# A nanobody against a TfoX domain protein, change by change

The target was a TfoX N-terminal domain-containing protein from Nocardiaceae bacteria. Its site ran across strands carrying Q24, M26, R37, M38, R52 and W82, loops carrying F27, M72 and M78, and the chain's end at H106, D109 and T110.

Target sequence: MAYDELLADRIRDALRDQESLREQKMFGGLAFMVRDRMVVCVGTENRALLVRVDGVREPEYLQLDGAHHAVMGKGRSMGEGWITVDAEALTSEQALQFWVGAALEHHADT

Starting nanobody: QVQLVESGGGLVQAGGSLRLSCAASGSTFIISIGGWYRQAPGKQRELVAAIMIDGDTDYADSVKGRFTLSRDNAKNTVYLQMNSLKPEDTAVYYCNVQLRFDYWGQGTQVTVSS

Modelled complex:
Amino acid sequence: MAYDELLADRIRDALRDQESLREQKMFGGLAFMVRDRMVVCVGTENRALLVRVDGVREPEYLQLDGAHHAVMGKGRSMGEGWITVDAEALTSEQALQFWVGAALEHHADT
Amino acid sequence: QVQLVESGGGLVQAGGSLRLSCAASGSTFIISIGGWYRQAPGKQRELVAAIMIDGDTDYADSVKGRFTLSRDNAKNTVYLQMNSLKPEDTAVYYCNVQLRFDYWGQGTQVTVSS
Repeated sequence: MAYDELLADRIRDALRDQESLREQKMFGGLAFMVRDRMVVCVGTENRALLVRVDGVREPEYLQLDGAHHAVMGKGRSMGEGWITVDAEALTSEQALQFWVGAALEHHADT
Repeated sequence: QVQLVESGGGLVQAGGSLRLSCAASGSTFIISIGGWYRQAPGKQRELVAAIMIDGDTDYADSVKGRFTLSRDNAKNTVYLQMNSLKPEDTAVYYCNVQLRFDYWGQGTQVTVSS
């Protein structure tokens, strides 16, 4: 089983108006790139959505239900601003749009 | 501020080896995801290899078994060891690292003659 294809379709739709949208498979997931920079990555069953957010706002985002600082298999932090969002926290379109927006906010700052 | 220093490219005969390096300076962040993409004339940029902060790697099928990506966190550097090079590996190789932001190197030419 690769990445969650239904979630990927929802992300694709949410990013449809972005410039130079490109999809890159990596590590079993599907990374969404806007202007050659990653916005979000749709993961496998254990990590629904990986987002990169503004580090200044990360503590605020981590208080939200289903949001976790991103770590790799041995508990290694991926660094400031990397958040995984549980699938259960993404069932509504409002929740999906919120996280995509947070990722686009950081992406715009680059 | 942040600078990426790429090195190690050049001209090599088929069957030879090259080692690319990409060092990030000017940042207090450790590379979260680092790797290499390549682009040959008239083709799209493609992922060659990527390495996660925990050392997990992902390789394009066309390079598996021939290329090895590694990292040195103390130097904030990623290395691509390229063995058994083929003319088809000829391309400009671009380092990509994710620190606080997503950064691309200027590109380094690798040319493999038959």

Residues are numbered sequentially along each chain, without an antibody numbering scheme. All structures and outcomes here are model predictions, untested at the bench. Each trial altered the parent, meaning the best design up to that point.

## Around the target's W82 and F27

The first trial changed Q to M at position 98, in CDR3, where the glutamine lay against the target's W82. Computed binding went down sharply. The variant had no reliable placement on the target, so the cause was unclear, though glutamine's polar tip may have suited this spot better than an oily thioether.

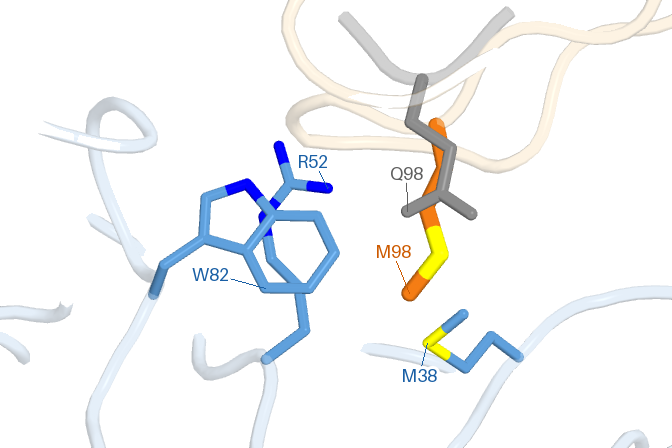
Q to M at position 98, overlaid on the parent's pose near the target's M38, R52 and W82, with the old side chain gray, the new one orange and target residues blue. Dashes in these pictures mark polar contacts in a single prediction; the text goes by what most predictions agree on, which may be fewer bonds.

In CDR1, I to H at position 33 replaced a side chain nestled against the target's M78 and W82. The result was a much poorer predicted binder, with no trustworthy pose. A polar ring was probably a bad substitute for branched hydrocarbon on this greasy patch.

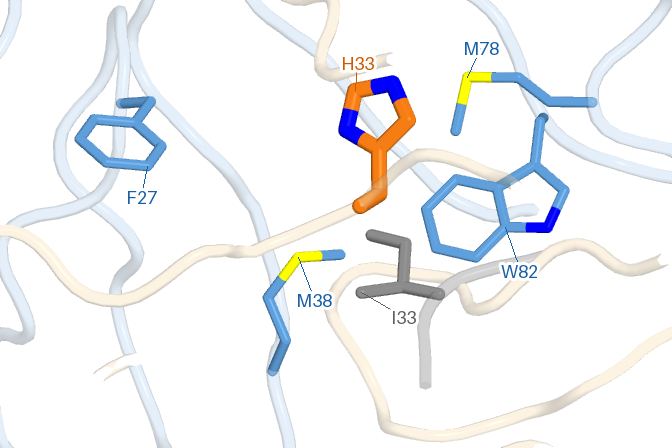
I to H at position 33, with the target's F27, M38, M78 and W82.

Next door came S to W at position 32. The serine touched the target's W82 and hydrogen-bonded to it and to the backbone of M78. This variant was expected to be a far weaker binder. Its position on the target was uncertain, and tryptophan may simply have been too bulky.

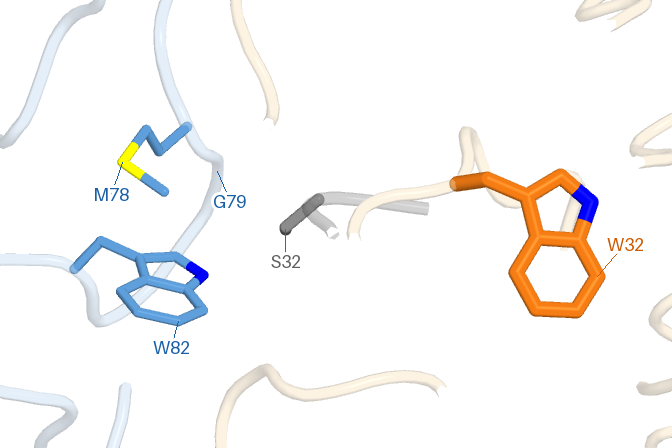
S to W at position 32, overlaid on the parent's pose beside the target's M78, G79 and W82.

I to L at position 51 altered a CDR2 residue that only grazed the target's F27. Computed binding fell steeply, and no convincing pose emerged. So faint a contact did not explain the loss; isoleucine's branching may have helped support the nanobody's own strand.

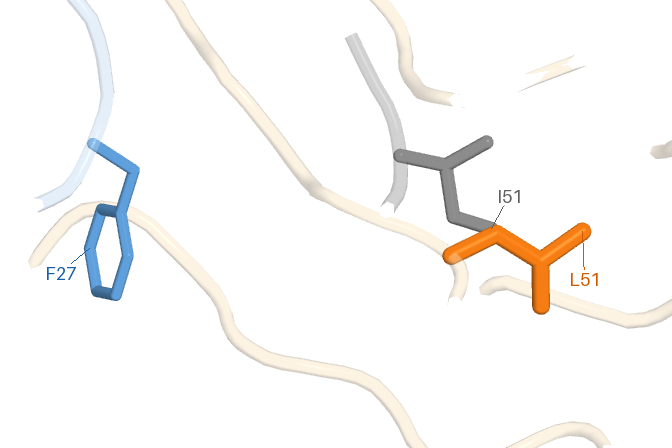
I to L at position 51, near the target's F27.

## CDR3 and CDR1, from the target's H106 to M78

F to Y at position 101 added a hydroxyl to a CDR3 ring resting on the target's H106, D109 and T110. This was a better predicted binder and became the parent. The tyrosine touched the same residues, so contacts alone did not account for the gain, but a polar tip plausibly suited these polar neighbors.

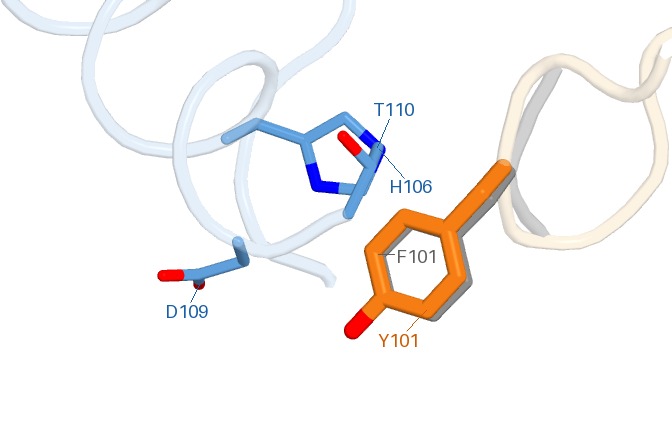
F to Y at position 101, with the target's H106, D109 and T110.

The following trial tried S to P at position 32, replacing the serine that hydrogen-bonded to the target's W82 and M78 backbone. Computed binding dropped a long way. No dependable pose was found. Proline has neither a hydroxyl nor a backbone NH, and this parent may have had nothing to make up for them.

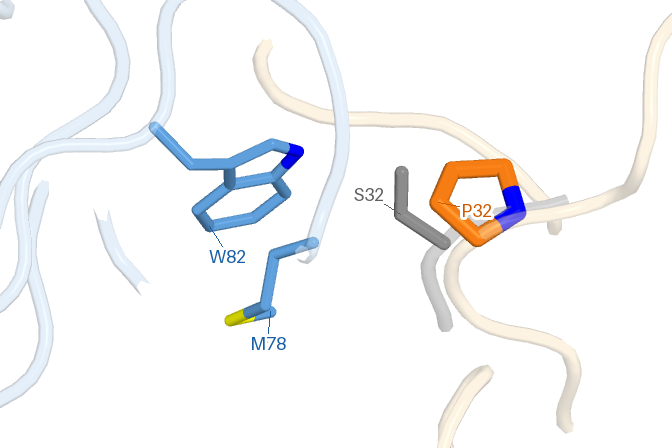
S to P at position 32, overlaid on the parent's pose by the target's M78 and W82.

Q to M at position 98 was then tried on the Y101 parent, whose glutamine still leaned on the target's W82. It gave a much poorer predicted binder. The nanobody shifted, the methionine found no lasting contact, and the binder's S32 lost its hydrogen bond to the target's M78 backbone. Glutamine apparently helped hold the whole interface in register.

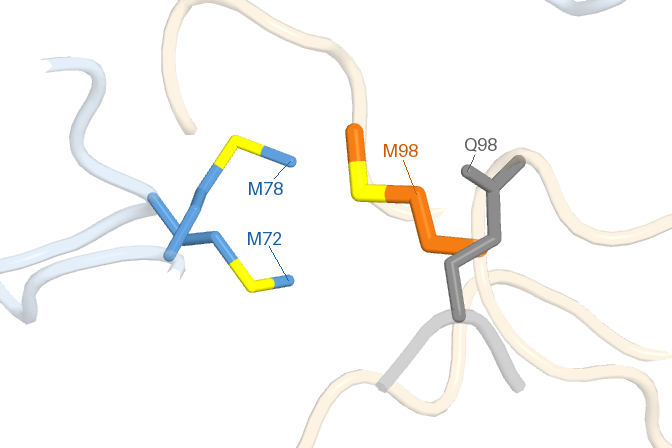
Q to M at position 98, with the parent laid onto the new pose and the target's M72 and M78 drawn.

L to M at position 99 changed a residue whose backbone hydrogen-bonded to the target's R52. Computed binding went up, and M99 was carried forward. The backbone bond stayed, while the binder's Q98 gained contact with the target's M38 and its D102 formed a salt bridge with the target's R52. The binder's D56 let go of the target's F27, and D102 lost its backbone bond to the target's R37. The benefit was probably indirect, with flexible methionine letting CDR3 settle differently.

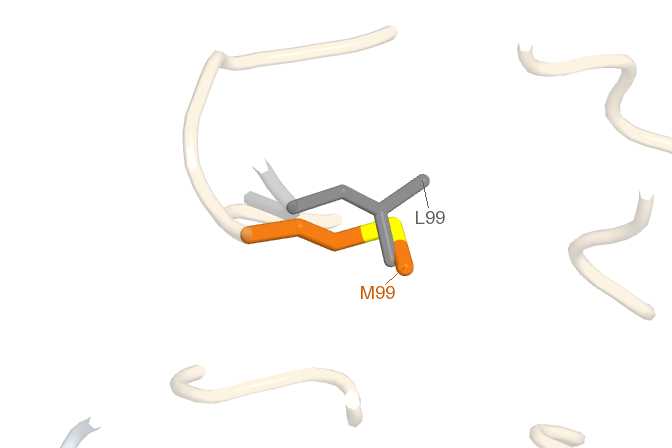
L to M at position 99, with no target residue close enough to draw.

On this new parent came S to P at position 32. Here the serine both touched and hydrogen-bonded to the target's M78 and W82. The variant was expected to be a much weaker binder. Proline stayed against these residues but made no hydrogen bonds to them, a loss that seemed to go uncompensated in this setting.

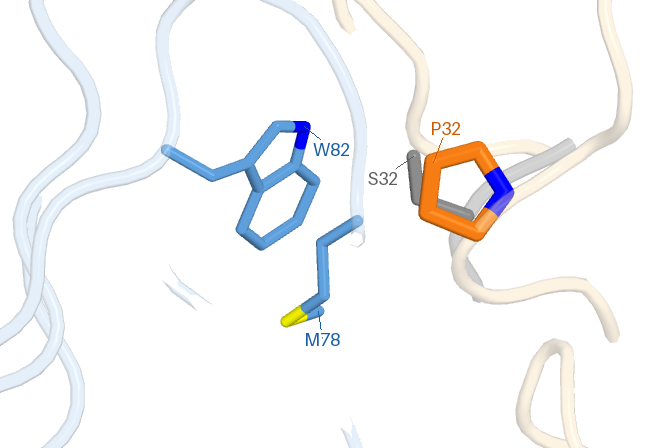
S to P at position 32, against the target's M78 and W82.

## CDR2, CDR1 and the target's F27 and M78 loops

D to R at position 58 reversed the charge of a CDR2 residue that sat against the target's M26 and F27 and hydrogen-bonded to the F27 backbone. Computed binding plunged. The model could not place the variant with confidence; a long, positive side chain probably could not reproduce aspartate's close approach to the backbone.

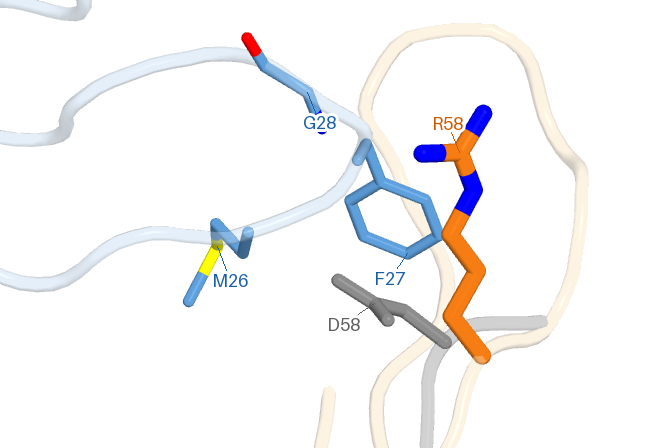
D to R at position 58, overlaid on the parent's pose near the target's M26, F27 and G28.

A to N at position 50 enlarged a side chain tucked against the target's F27. This made a far poorer predicted binder. Asparagine still reached F27, but the binder's framework residue L47 lost touch with the target's M26. The larger, polar group likely crowded a snug hydrophobic spot.

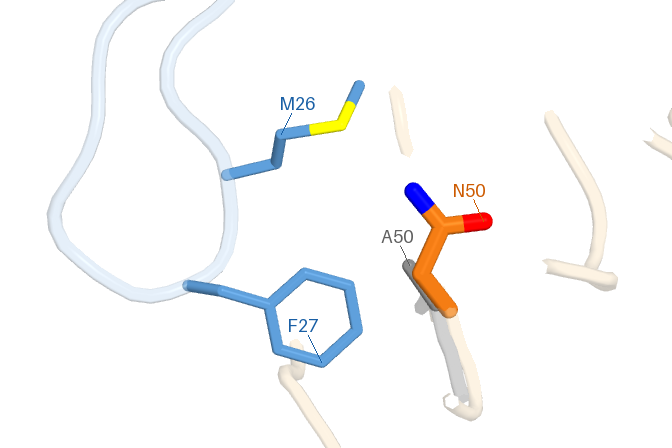
A to N at position 50, with the target's M26 and F27.

One trial combined I to P at position 30, S to P at position 32 and M to A at position 52. The isoleucine had no consistent target contact, the serine hydrogen-bonded to the target's M78 and W82, and the methionine lay against its F27 and M72. The combination was expected to be a stronger binder, and all three changes passed into the parent.

The binder's P30 stayed clear of the target, P32 touched M78 and W82 without hydrogen bonds, and A52 still reached F27 and M72. Elsewhere, the binder's F29 gained contact with the target's M78 and G79, and A50 with its M26, while D58 lost the target's M26 and Q98 lost its M38. Since P32 alone had been harmful, context evidently mattered. The prolines may have reshaped CDR1 while alanine made room, but no single change could be credited.

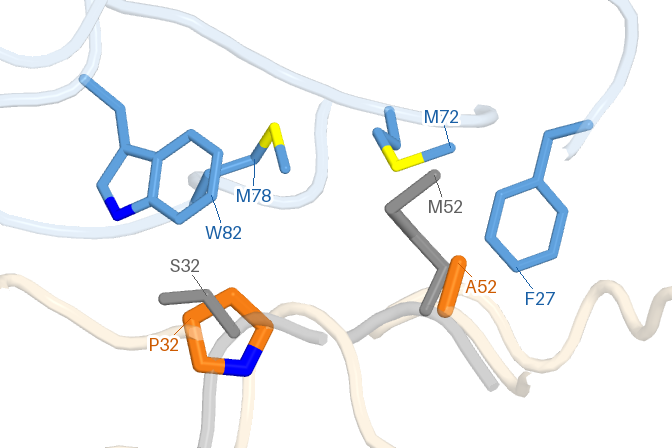
S to P at position 32 and M to A at position 52, with the target's F27, M72, M78 and W82.

## The target's R52 and its neighbors

Next came I to L at position 51, Y to S at position 101 and D to E at position 102. The isoleucine brushed the target's F27, and the tyrosine lay on its H106 and T110, now with a hydrogen bond to D109. The aspartate touched the target's R37, hydrogen-bonded to the M38 backbone and formed a salt bridge with R52. Computed binding went far down, with no credible pose. L51 had already been damaging alone, so the cost of losing the ring or lengthening the acid could not be separated out.

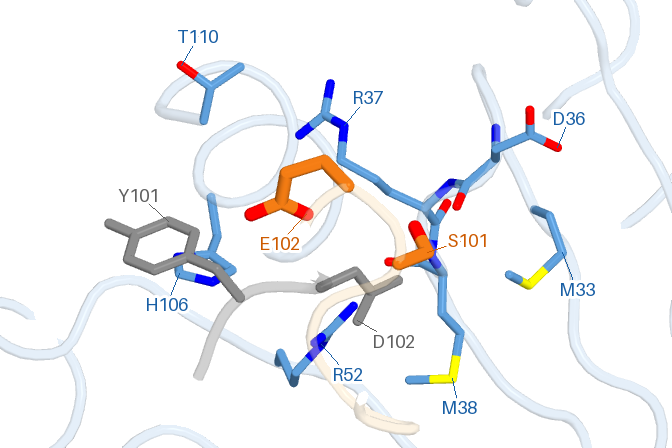
Y to S at position 101 and D to E at position 102, overlaid on the parent's pose among the target's M33, D36, R37, M38, R52, H106 and T110.

D to N at position 102 removed the charge but kept the size of the side chain engaging the target's R37, M38 and R52. The outcome was a much poorer predicted binder. Asparagine still touched R37 but lost the salt bridge and the bond to the M38 backbone. The binder's Y101 also lost its hydrogen bond to the target's D109, although R100 gained a backbone bond to the target's R52. The negative charge appeared central to anchoring CDR3.

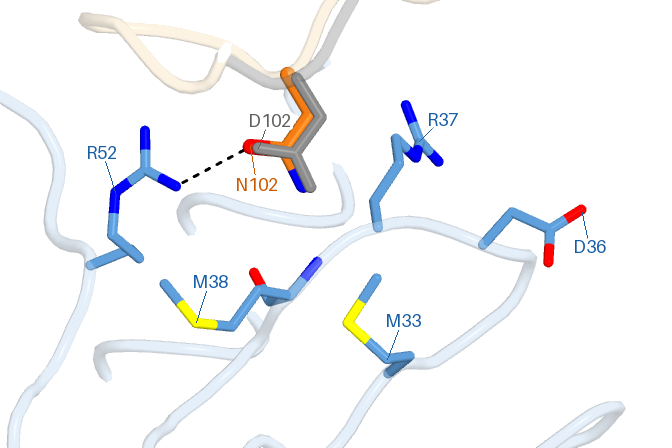
D to N at position 102, with the target's M33, D36, R37, M38 and R52.

## The target's M72 to E80 loop and its surroundings

Another trial joined P to M at position 32, D to V at position 54 and D to M at position 56. The proline rested on the target's M78 and W82. The binder's D54 touched the target's M72 and G73 and hydrogen-bonded to the G73 backbone, while its D56 touched F27. The variant was expected to be a far weaker binder and had no reliable pose. Extra bulk at 32 may have hurt, as with tryptophan, but the changes could not be disentangled.

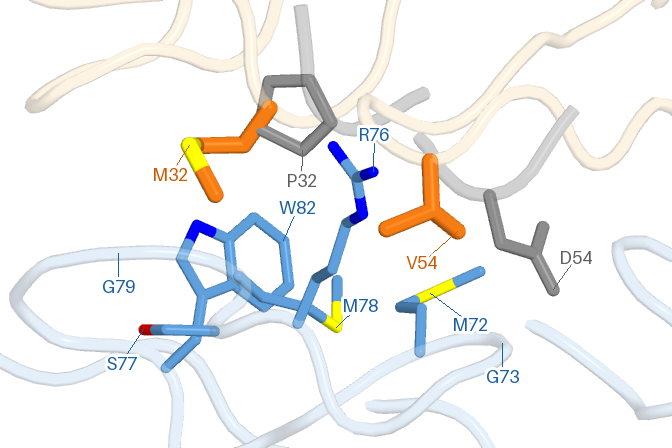
P to M at position 32 and D to V at position 54, with the target's M72, G73, R76, S77, M78, G79 and W82.

I to Q at position 53, R to T at position 100 and D to K at position 102 were made together. The isoleucine leaned on the target's R76. The arginine formed salt bridges with the target's D54 and E80 and a backbone hydrogen bond to H106, and the aspartate paired with the target's R52. Computed binding fell heavily, leaving the pose uncertain. Removing the arginine's charge and putting lysine beside target arginines were both plausible causes, though neither was tested alone.

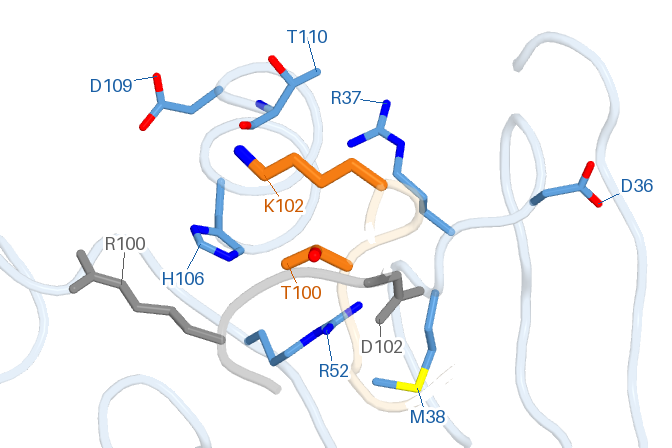
R to T at position 100 and D to K at position 102, overlaid on the parent's pose near the target's D36, R37, M38, R52, H106, D109 and T110.

D to G at position 54 removed the binder side chain at the target's M72 and G73, where the residue hydrogen-bonded to the G73 backbone. Computed binding was essentially unchanged, and the parent was kept. Glycine only skimmed the target's M72, G73, K74 and R76, suggesting that the aspartate's contacts added little overall.

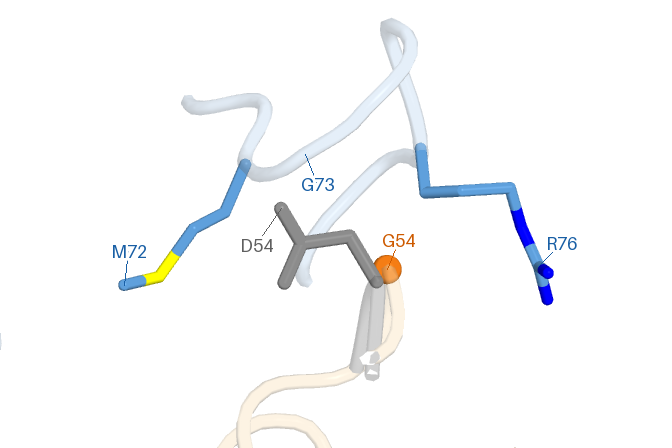
D to G at position 54, near the target's M72, G73 and R76.

## What this target wants from a binder

The best design carried P30, P32, A52, M99 and Y101. It was a far better predicted binder than the starting nanobody, with a confidently modelled interface.

Final nanobody: QVQLVESGGGLVQAGGSLRLSCAASGSTFPIPIGGWYRQAPGKQRELVAAIAIDGDTDYADSVKGRFTLSRDNAKNTVYLQMNSLKPEDTAVYYCNVQMRYDYWGQGTQVTVSS

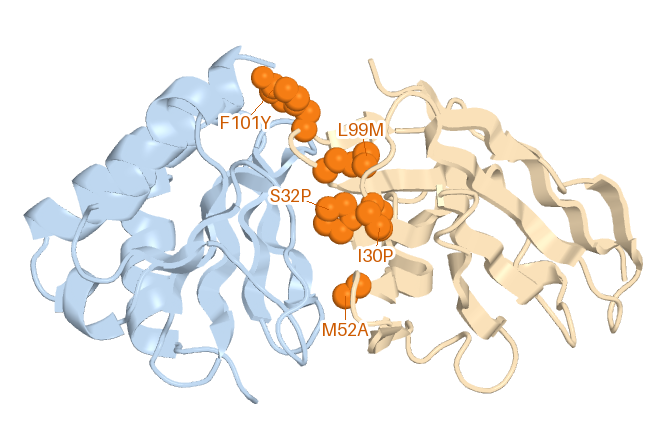
The final complex, with the target pale blue, the binder pale orange and the side chains that differ from the start as orange spheres.

In CDR3, the predictions favor aspartate at 102 facing the target's R52 and M38 backbone, tyrosine at 101 by its H106, D109 and T110, and glutamine at 98 against its W82. Methionine is preferred to leucine at 99. The binder's R100 complements the target's D54 and E80, though its contribution was never isolated.

On the target's hydrophobic patches, they favor compact nonpolar side chains: isoleucine at 33 on M78 and W82, and alanine at 50 on M26 and F27. Aspartate at 58 suits the target's F27 backbone, and isoleucine is worth keeping at 51. Position 32 prefers a small residue, with proline favored only in the company of the binder's P30 and A52, while position 54 tolerates glycine.

The changes predicted to cost most are removing the negative charge at 102, placing arginine at 58, adding bulk at 32 or polar groups at 33 and 50, and even the mild-looking swaps to leucine at 51 and methionine at 98.